Substitutions in a minibinder for bacterial RidA

The target is RidA, a bacterial enamine deaminase. Its site is a largely helical surface, flanked by loops, where many charged side chains surround a small nonpolar patch.

Target sequence: MPRQHINPDTLMKMSSYSQVVVASGSRTVYVAGQGAFDSEMRLIGAGDYYAQTVKALQNLATALEAAGAQLSDVVSSVMYVKDLNPAVLEQFSRAVSEALDGKPFPPNASTMVGVQALGFPDMLVEISAVAVID

Starting binder, 64 residues: MTIEELLQAAIKALRAIIRLLRALARQSKDEEERKEYYKLRDKVRNVQIRVQREKYLYEKAQAQ

This is the structural model for those sequences.
Amino acid sequence: MPRQHINPDTLMKMSSYSQVVVASGSRTVYVAGQGAFDSEMRLIGAGDYYAQTVKALQNLATALEAAGAQLSDVVSSVMYVKDLNPAVLEQFSRAVSEALDGKPFPPNASTMVGVQALGFPDMLVEISAVAVID
Amino acid sequence: MTIEELLQAAIKALRAIIRLLRALARQSKDEEERKEYYKLRDKVRNVQIRVQREKYLYEKAQAQ
């Protein structure tokens, strides 16, 4: 089932996300926020926004895989970034653009927001998502 | 080969290993063996993150 990405001419446009995604499918997959942790709760990429963002997206892919979904099935996502500023944004955005073996996290209806802190010490990024599949 | 070419080649090789480990996990009939393949894939993904980060830093330095 193809999803429909809609970017009205009167809204701002960026290649990194879609303003609207219309999806239909028999199942909706809700994925809890993913940080840069391995299965033993060790943080990958301490102090490193680029590394933590790539790891978080790989963990999101792993979570989706468990439900029979993939990153291209994501219709909506929320990206939480600790202490967001221009230098942090550059690292985060570069990681998002190439996290999947040099390819971007596919555009979807996403929100990115800076926060003062996340739920674990040294956690710099957290990414949640909703996917639709048949 | 240039450093950039080596980094790109390493990323591609690591991707191939990651895909192989997923395929082996999906073919495995033993749950413990399947879990070990997925654990190994995650370790290889961590190595790939290091290589991707080095490529990013290299490219950033060249853009100046």

The binder's helix 2 initially lies across target Y50, A51, V54, K55 and Q58, while helix 1 reaches target E65 and D101. Every structure here, and every gain, loss or tie, is computed rather than measured. Each mutant carries substitutions in the binder and is compared with the parent, the best design so far.

1. How would Q52A change the interaction with the target? Result: It is predicted to weaken it greatly. In helix 2, Q52 rests against target Y50, shares a backbone hydrogen bond with it, and bonds to the backbone of target E98. Alanine lacks that polar reach, which may matter in this parent, but the mutant cannot be placed reliably.

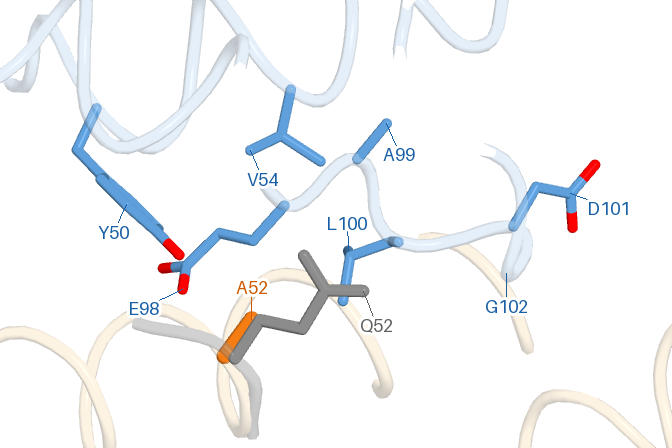
Q52A near target Y50 and E98, with the old side chain gray, the new one orange and target residues blue. The close-ups each come from a single predicted structure, whose polar contacts are dashed; the text goes by what most predictions agree on, which may be fewer bonds.

2. Does Y56H make the binder–target association less stable? Result: Yes, the modelled association becomes far less stable. Y56, late in helix 2, lies against target Y50, E90 and R94 and hydrogen-bonds to that glutamate. Histidine's contacts are uncertain, though its smaller ring probably cannot span the same surface.

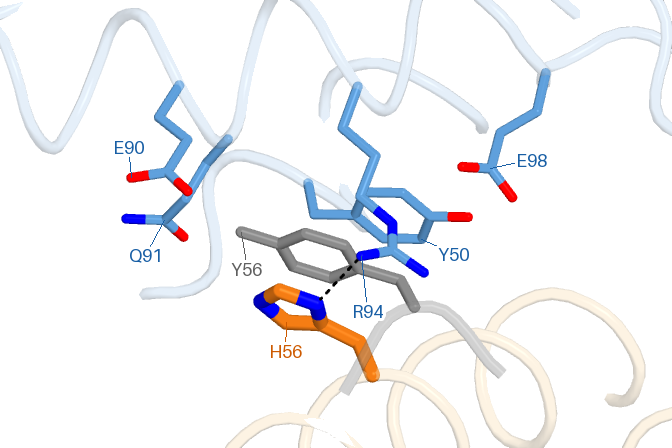
Y56H beside target Y50, E90 and R94.

3. Would Q48H be a step backward for this binder? Result: Yes, predicted binding worsens. Q48 hydrogen-bonds from helix 2 to target D101. A stiffer histidine may miss that loop residue, but there is no dependable structure to check.

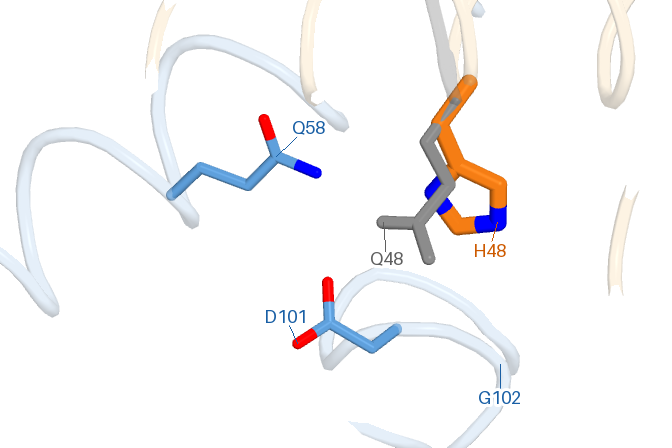
Q48H with target Q58, D101 and G102.

4. Could Q52H cost the binder some of its grip on the target? Result: Yes, the computed grip loosens sharply. The mutant's placement is unresolved. A bulky ring may fit poorly where glutamine meets target Y50 and E98.

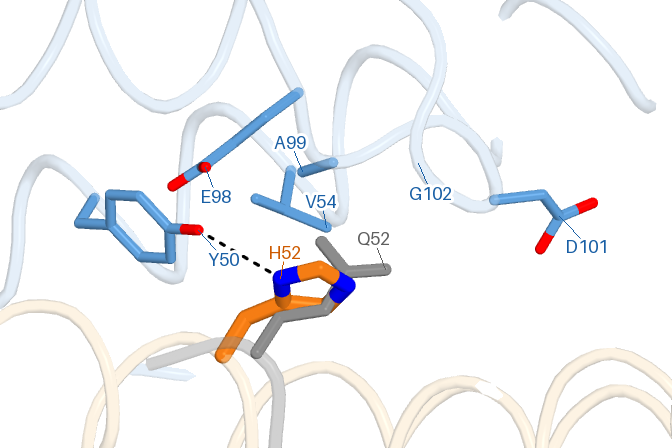
Q52H near target Y50, V54 and E98.

5. How would Y56F change the interaction? Result: It is expected to weaken it. Phenylalanine still meets target Y50 and R94 and adds target Q91, but loses contact with target E90, suggesting that tyrosine's hydroxyl matters. The salt bridge from binder R15 to target D101 also disappears.

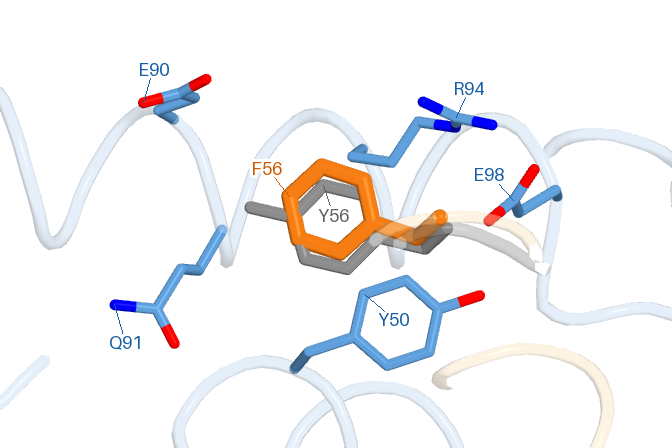
Y56F among target Y50, E90, Q91 and R94.

6. Does D42K make the association less stable? Result: Yes, predicted stability falls steeply. D42 in helix 2 forms a salt bridge with target K55. Reversing its charge plausibly turns attraction into repulsion, although the new contacts cannot be established.

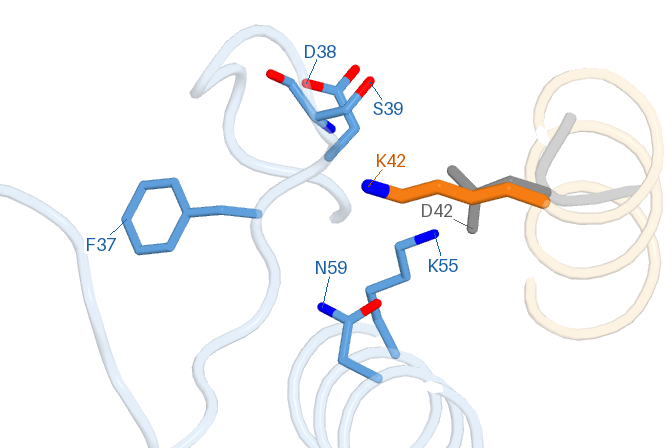
D42K laid onto the parent's pose, near target D38, S39 and K55.

7. Would R15G be a step backward? Result: No, it is a predicted step forward, and the mutant becomes the parent. R15 in helix 1 forms a salt bridge with target D101, which glycine only grazes. Binder R19 takes over the bridge, perhaps from a better angle.

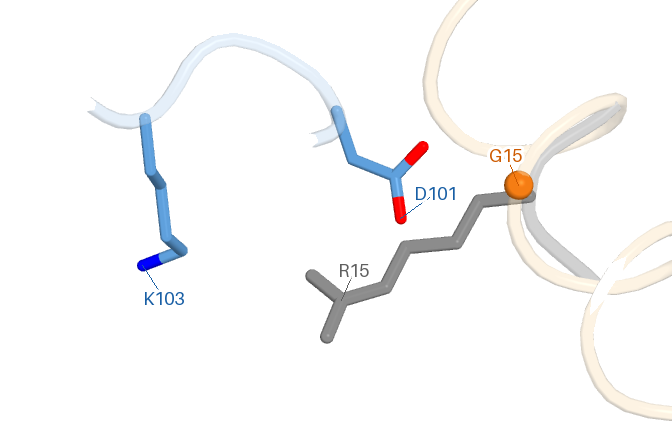
R15G beside target D101 and K103.

8. Could R45L cost the binder some grip? Result: Yes, the modelled grip loosens greatly. R45 in helix 2 lies along target Q58 and hydrogen-bonds to target T62. No trustworthy arrangement emerges for leucine, whose shorter, branched side chain may fit this surface badly.

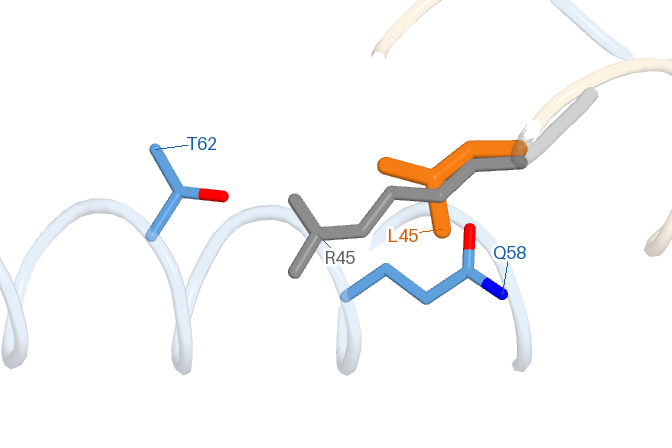
R45L with target Q58 and T62.

9. How would I49V change the interaction? Result: It is predicted to strengthen it, and I49V is kept. This helix 2 position faces the nonpolar patch. Valine retains isoleucine's contacts with target A51, V54 and K55 but leaves target Q58, which now hydrogen-bonds to binder Q48. Removing one carbon may make room for that bond.

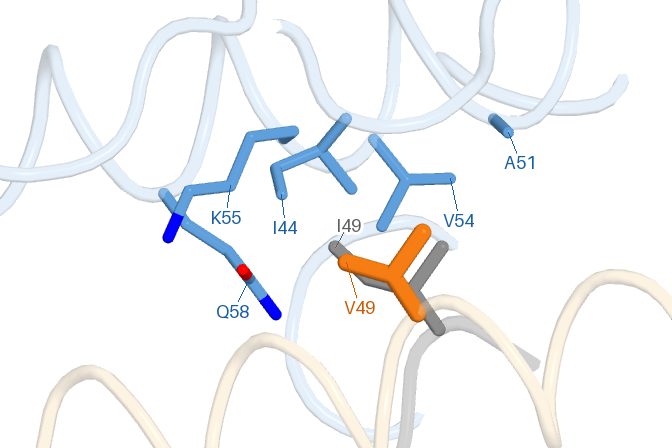
I49V among target A51, V54, K55 and Q58.

10. Does R45M make the association less stable? Result: No, the computed association becomes more stable, and R45M joins the parent. Methionine gives up the bond to target T62 but stays against target Q58 and adds a backbone hydrogen bond with it. Binder D42 also gains a hydrogen bond to target S39. A long, unbranched side chain seems to suit this spot, with no charge required.

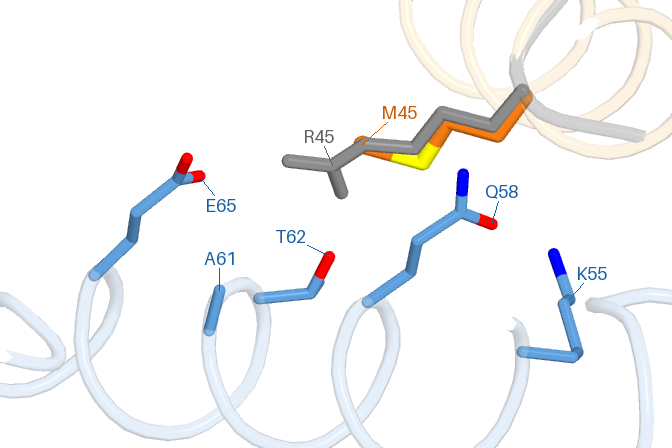
R45M near target K55, Q58 and T62.

11. Would Y56P be a step backward? Result: Yes, predicted binding worsens severely. Proline touches target Y50 and R94 but loses target E90, and probably distorts helix 2. Changes elsewhere do not compensate: binder Q52 meets target A99, binder K55 pairs with target E98, and binder E59 no longer sits near that like charge.

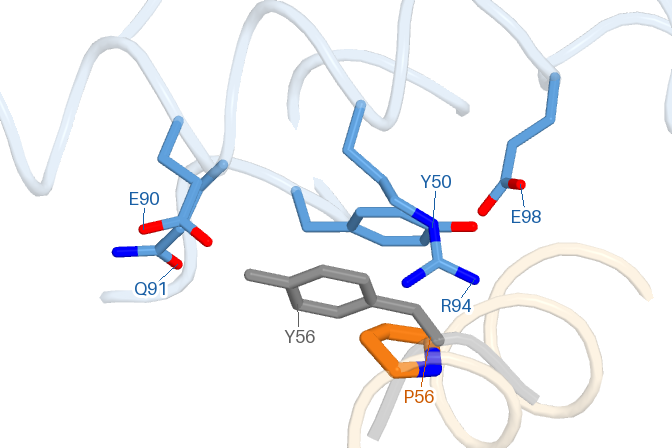
Y56P beside target Y50, E90, R94 and E98.

12. Could R19K cost the binder some grip? Result: No, the predicted grip stays about as before, and the parent keeps R19. Arginine's salt bridge from helix 1 to target D101 dwindles to a glancing contact with lysine. The contacts do not explain why this costs so little.

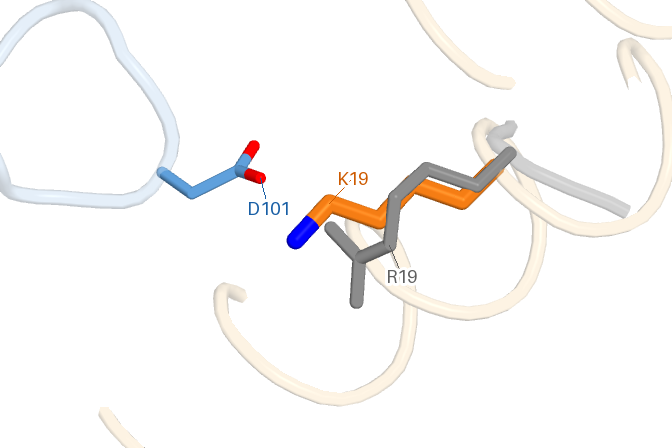
R19K with target D101.

13. How would G15R change the interaction? Result: It is expected to weaken it. The restored arginine regains its salt bridge with target D101, but binder I11 and R19 both lose their contacts there. That pair apparently serves the loop better than R15 does.

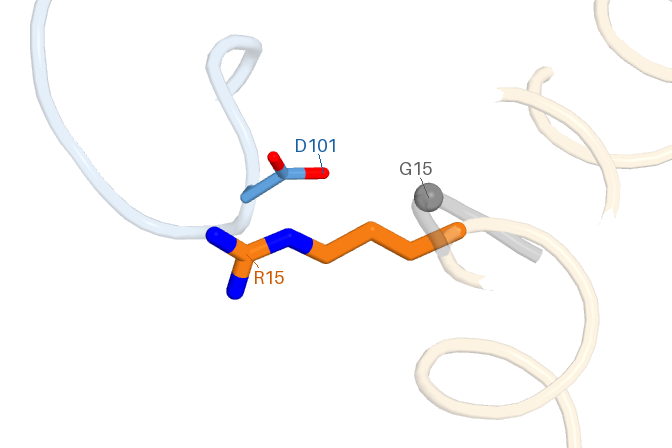
G15R beside target D101.

14. Does D42E+Q52A make the association less stable? Result: No, the modelled association becomes more stable, and both substitutions are carried forward. E42 keeps the hydrogen bonds to target S39 and remains near the like charge of target D38, but loses the bridge to target K55. A52 keeps the backbone bond with target Y50 and nestles against that residue, giving up the bond to target E98. Binder R53 loses its packing against target D48. These contacts do not readily explain the gain, and neither substitution can be credited alone. Since Q52A fares so poorly in the starting binder, its effect appears to depend on the surrounding sequence.

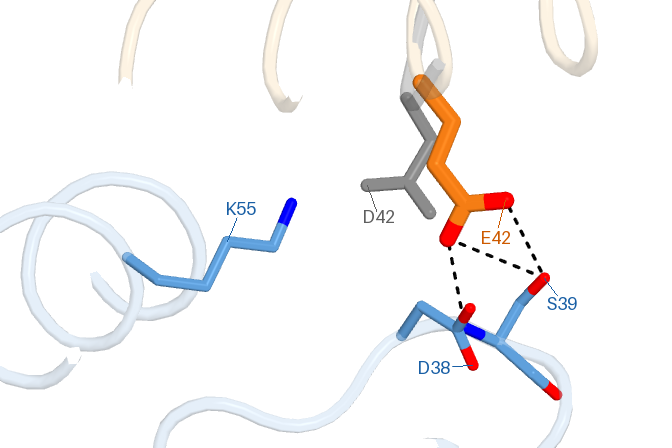
D42E near target D38, S39 and K55.

15. Would N46F be a step backward? Result: Yes, predicted binding becomes much worse. Both side chains reach from helix 2 to target I44, but only asparagine hydrogen-bonds to target K55. Losing that polar partner probably outweighs the new contacts of binder R22, E42 and V49 with target E65, D38 and V54, respectively.

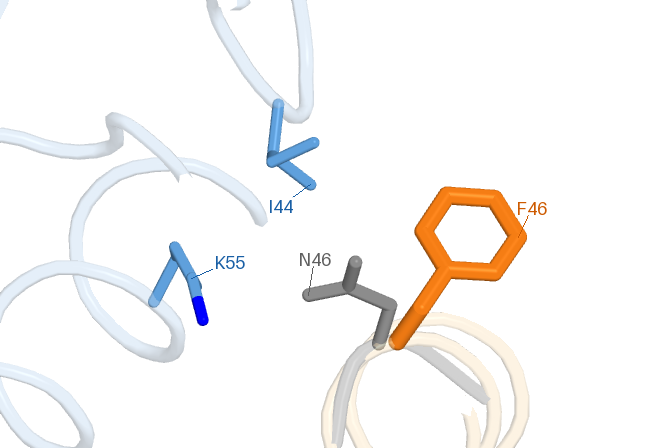
N46F with target I44 and K55.

16. Could Q8K+E42M cost the binder some grip? Result: Yes, the computed grip loosens. Q8 in helix 1 hydrogen-bonds to the backbone of target D101, whereas lysine finds no lasting partner. M42 trades the bonds to target S39 for packing against target D38 and E40. Binder N46, V49 and K55 gain contacts, but the lost hydrogen bonds may matter more. Either substitution, or both, could be responsible.

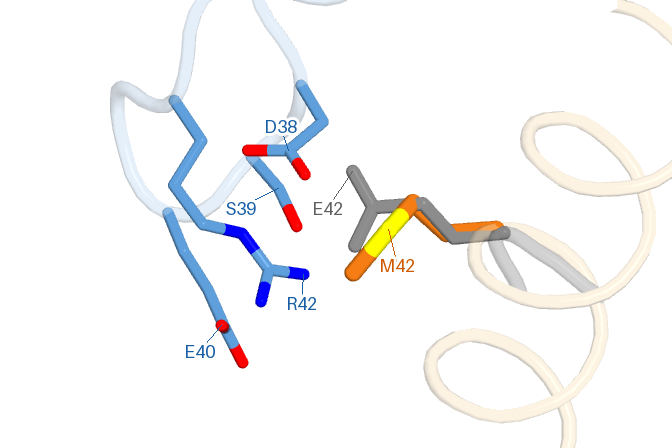
E42M beside target D38, S39 and E40.

17. How would M45S change the interaction? Result: It is predicted to weaken it. Serine preserves the backbone hydrogen bond with target Q58 but no longer lies along that residue, suggesting that methionine's length provides useful packing.

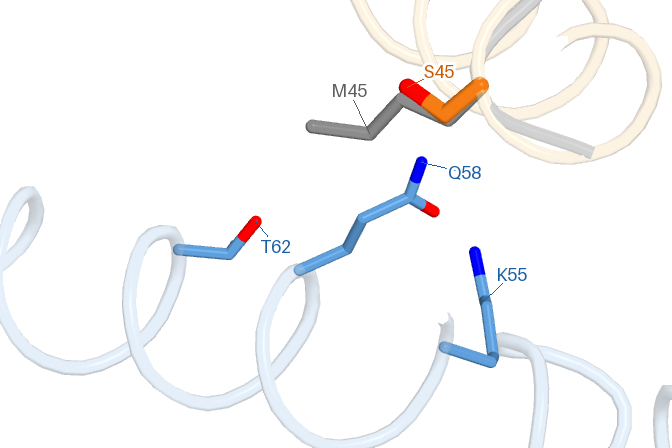
M45S near target K55, Q58 and T62.

18. Does G15R make the current parent's association less stable? Result: Yes, predicted stability drops. As in mutant 13, R15 takes the salt bridge with target D101 from binder R19, and here it also approaches the positive target K103. These changes likely outweigh the packing regained by binder V49 and R53 against target V54 and D48.

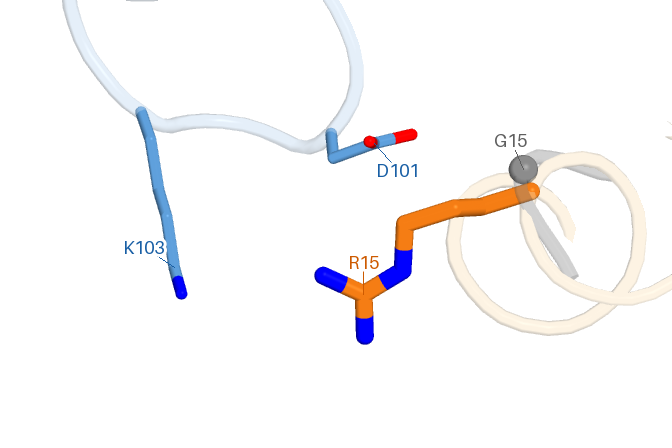
G15R with target D101 and K103.

The best design overall is mutant 14, which carries R15G+D42E+R45M+I49V+Q52A and is predicted to bind far better than the start.

Final sequence: MTIEELLQAAIKALGAIIRLLRALARQSKDEEERKEYYKLREKVMNVQVRVAREKYLYEKAQAQ

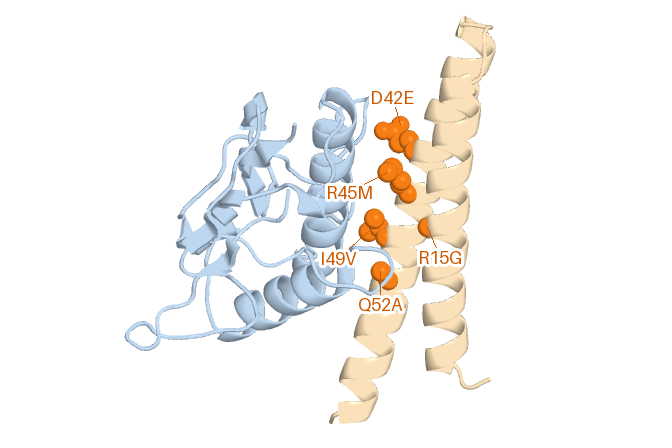
The final complex, with the target pale blue, the binder pale orange and the side chains that differ from the start as orange spheres.

Against this target, the predictions favor a helix 2 that combines close packing with hydrogen bonds. They prefer tyrosine at binder position 56, with its ring against target Y50 and R94 and its hydroxyl available to target E90. They also favor a compact valine at 49, a long, flexible methionine at 45, and amides at 46 and 48 to bond with target K55, Q58 and D101. An acidic residue at 42 suits target S39, while alanine at 52 is supported only alongside E42 in the later parent.

At the edges, the favored model pairs binder R22 and R41 with target E65, binder R53 with target D48, and binder E59 with target R94, though these positions are untested. Binder Q8, I11 and R19 hold target D101, with lysine about as good at 19 and glycine preferred at 15.

The predictions argue against a competing arginine at binder position 15, lysine at 42, leucine or serine at 45, phenylalanine at 46, histidine at 48 or 52, and histidine, phenylalanine or proline at 56.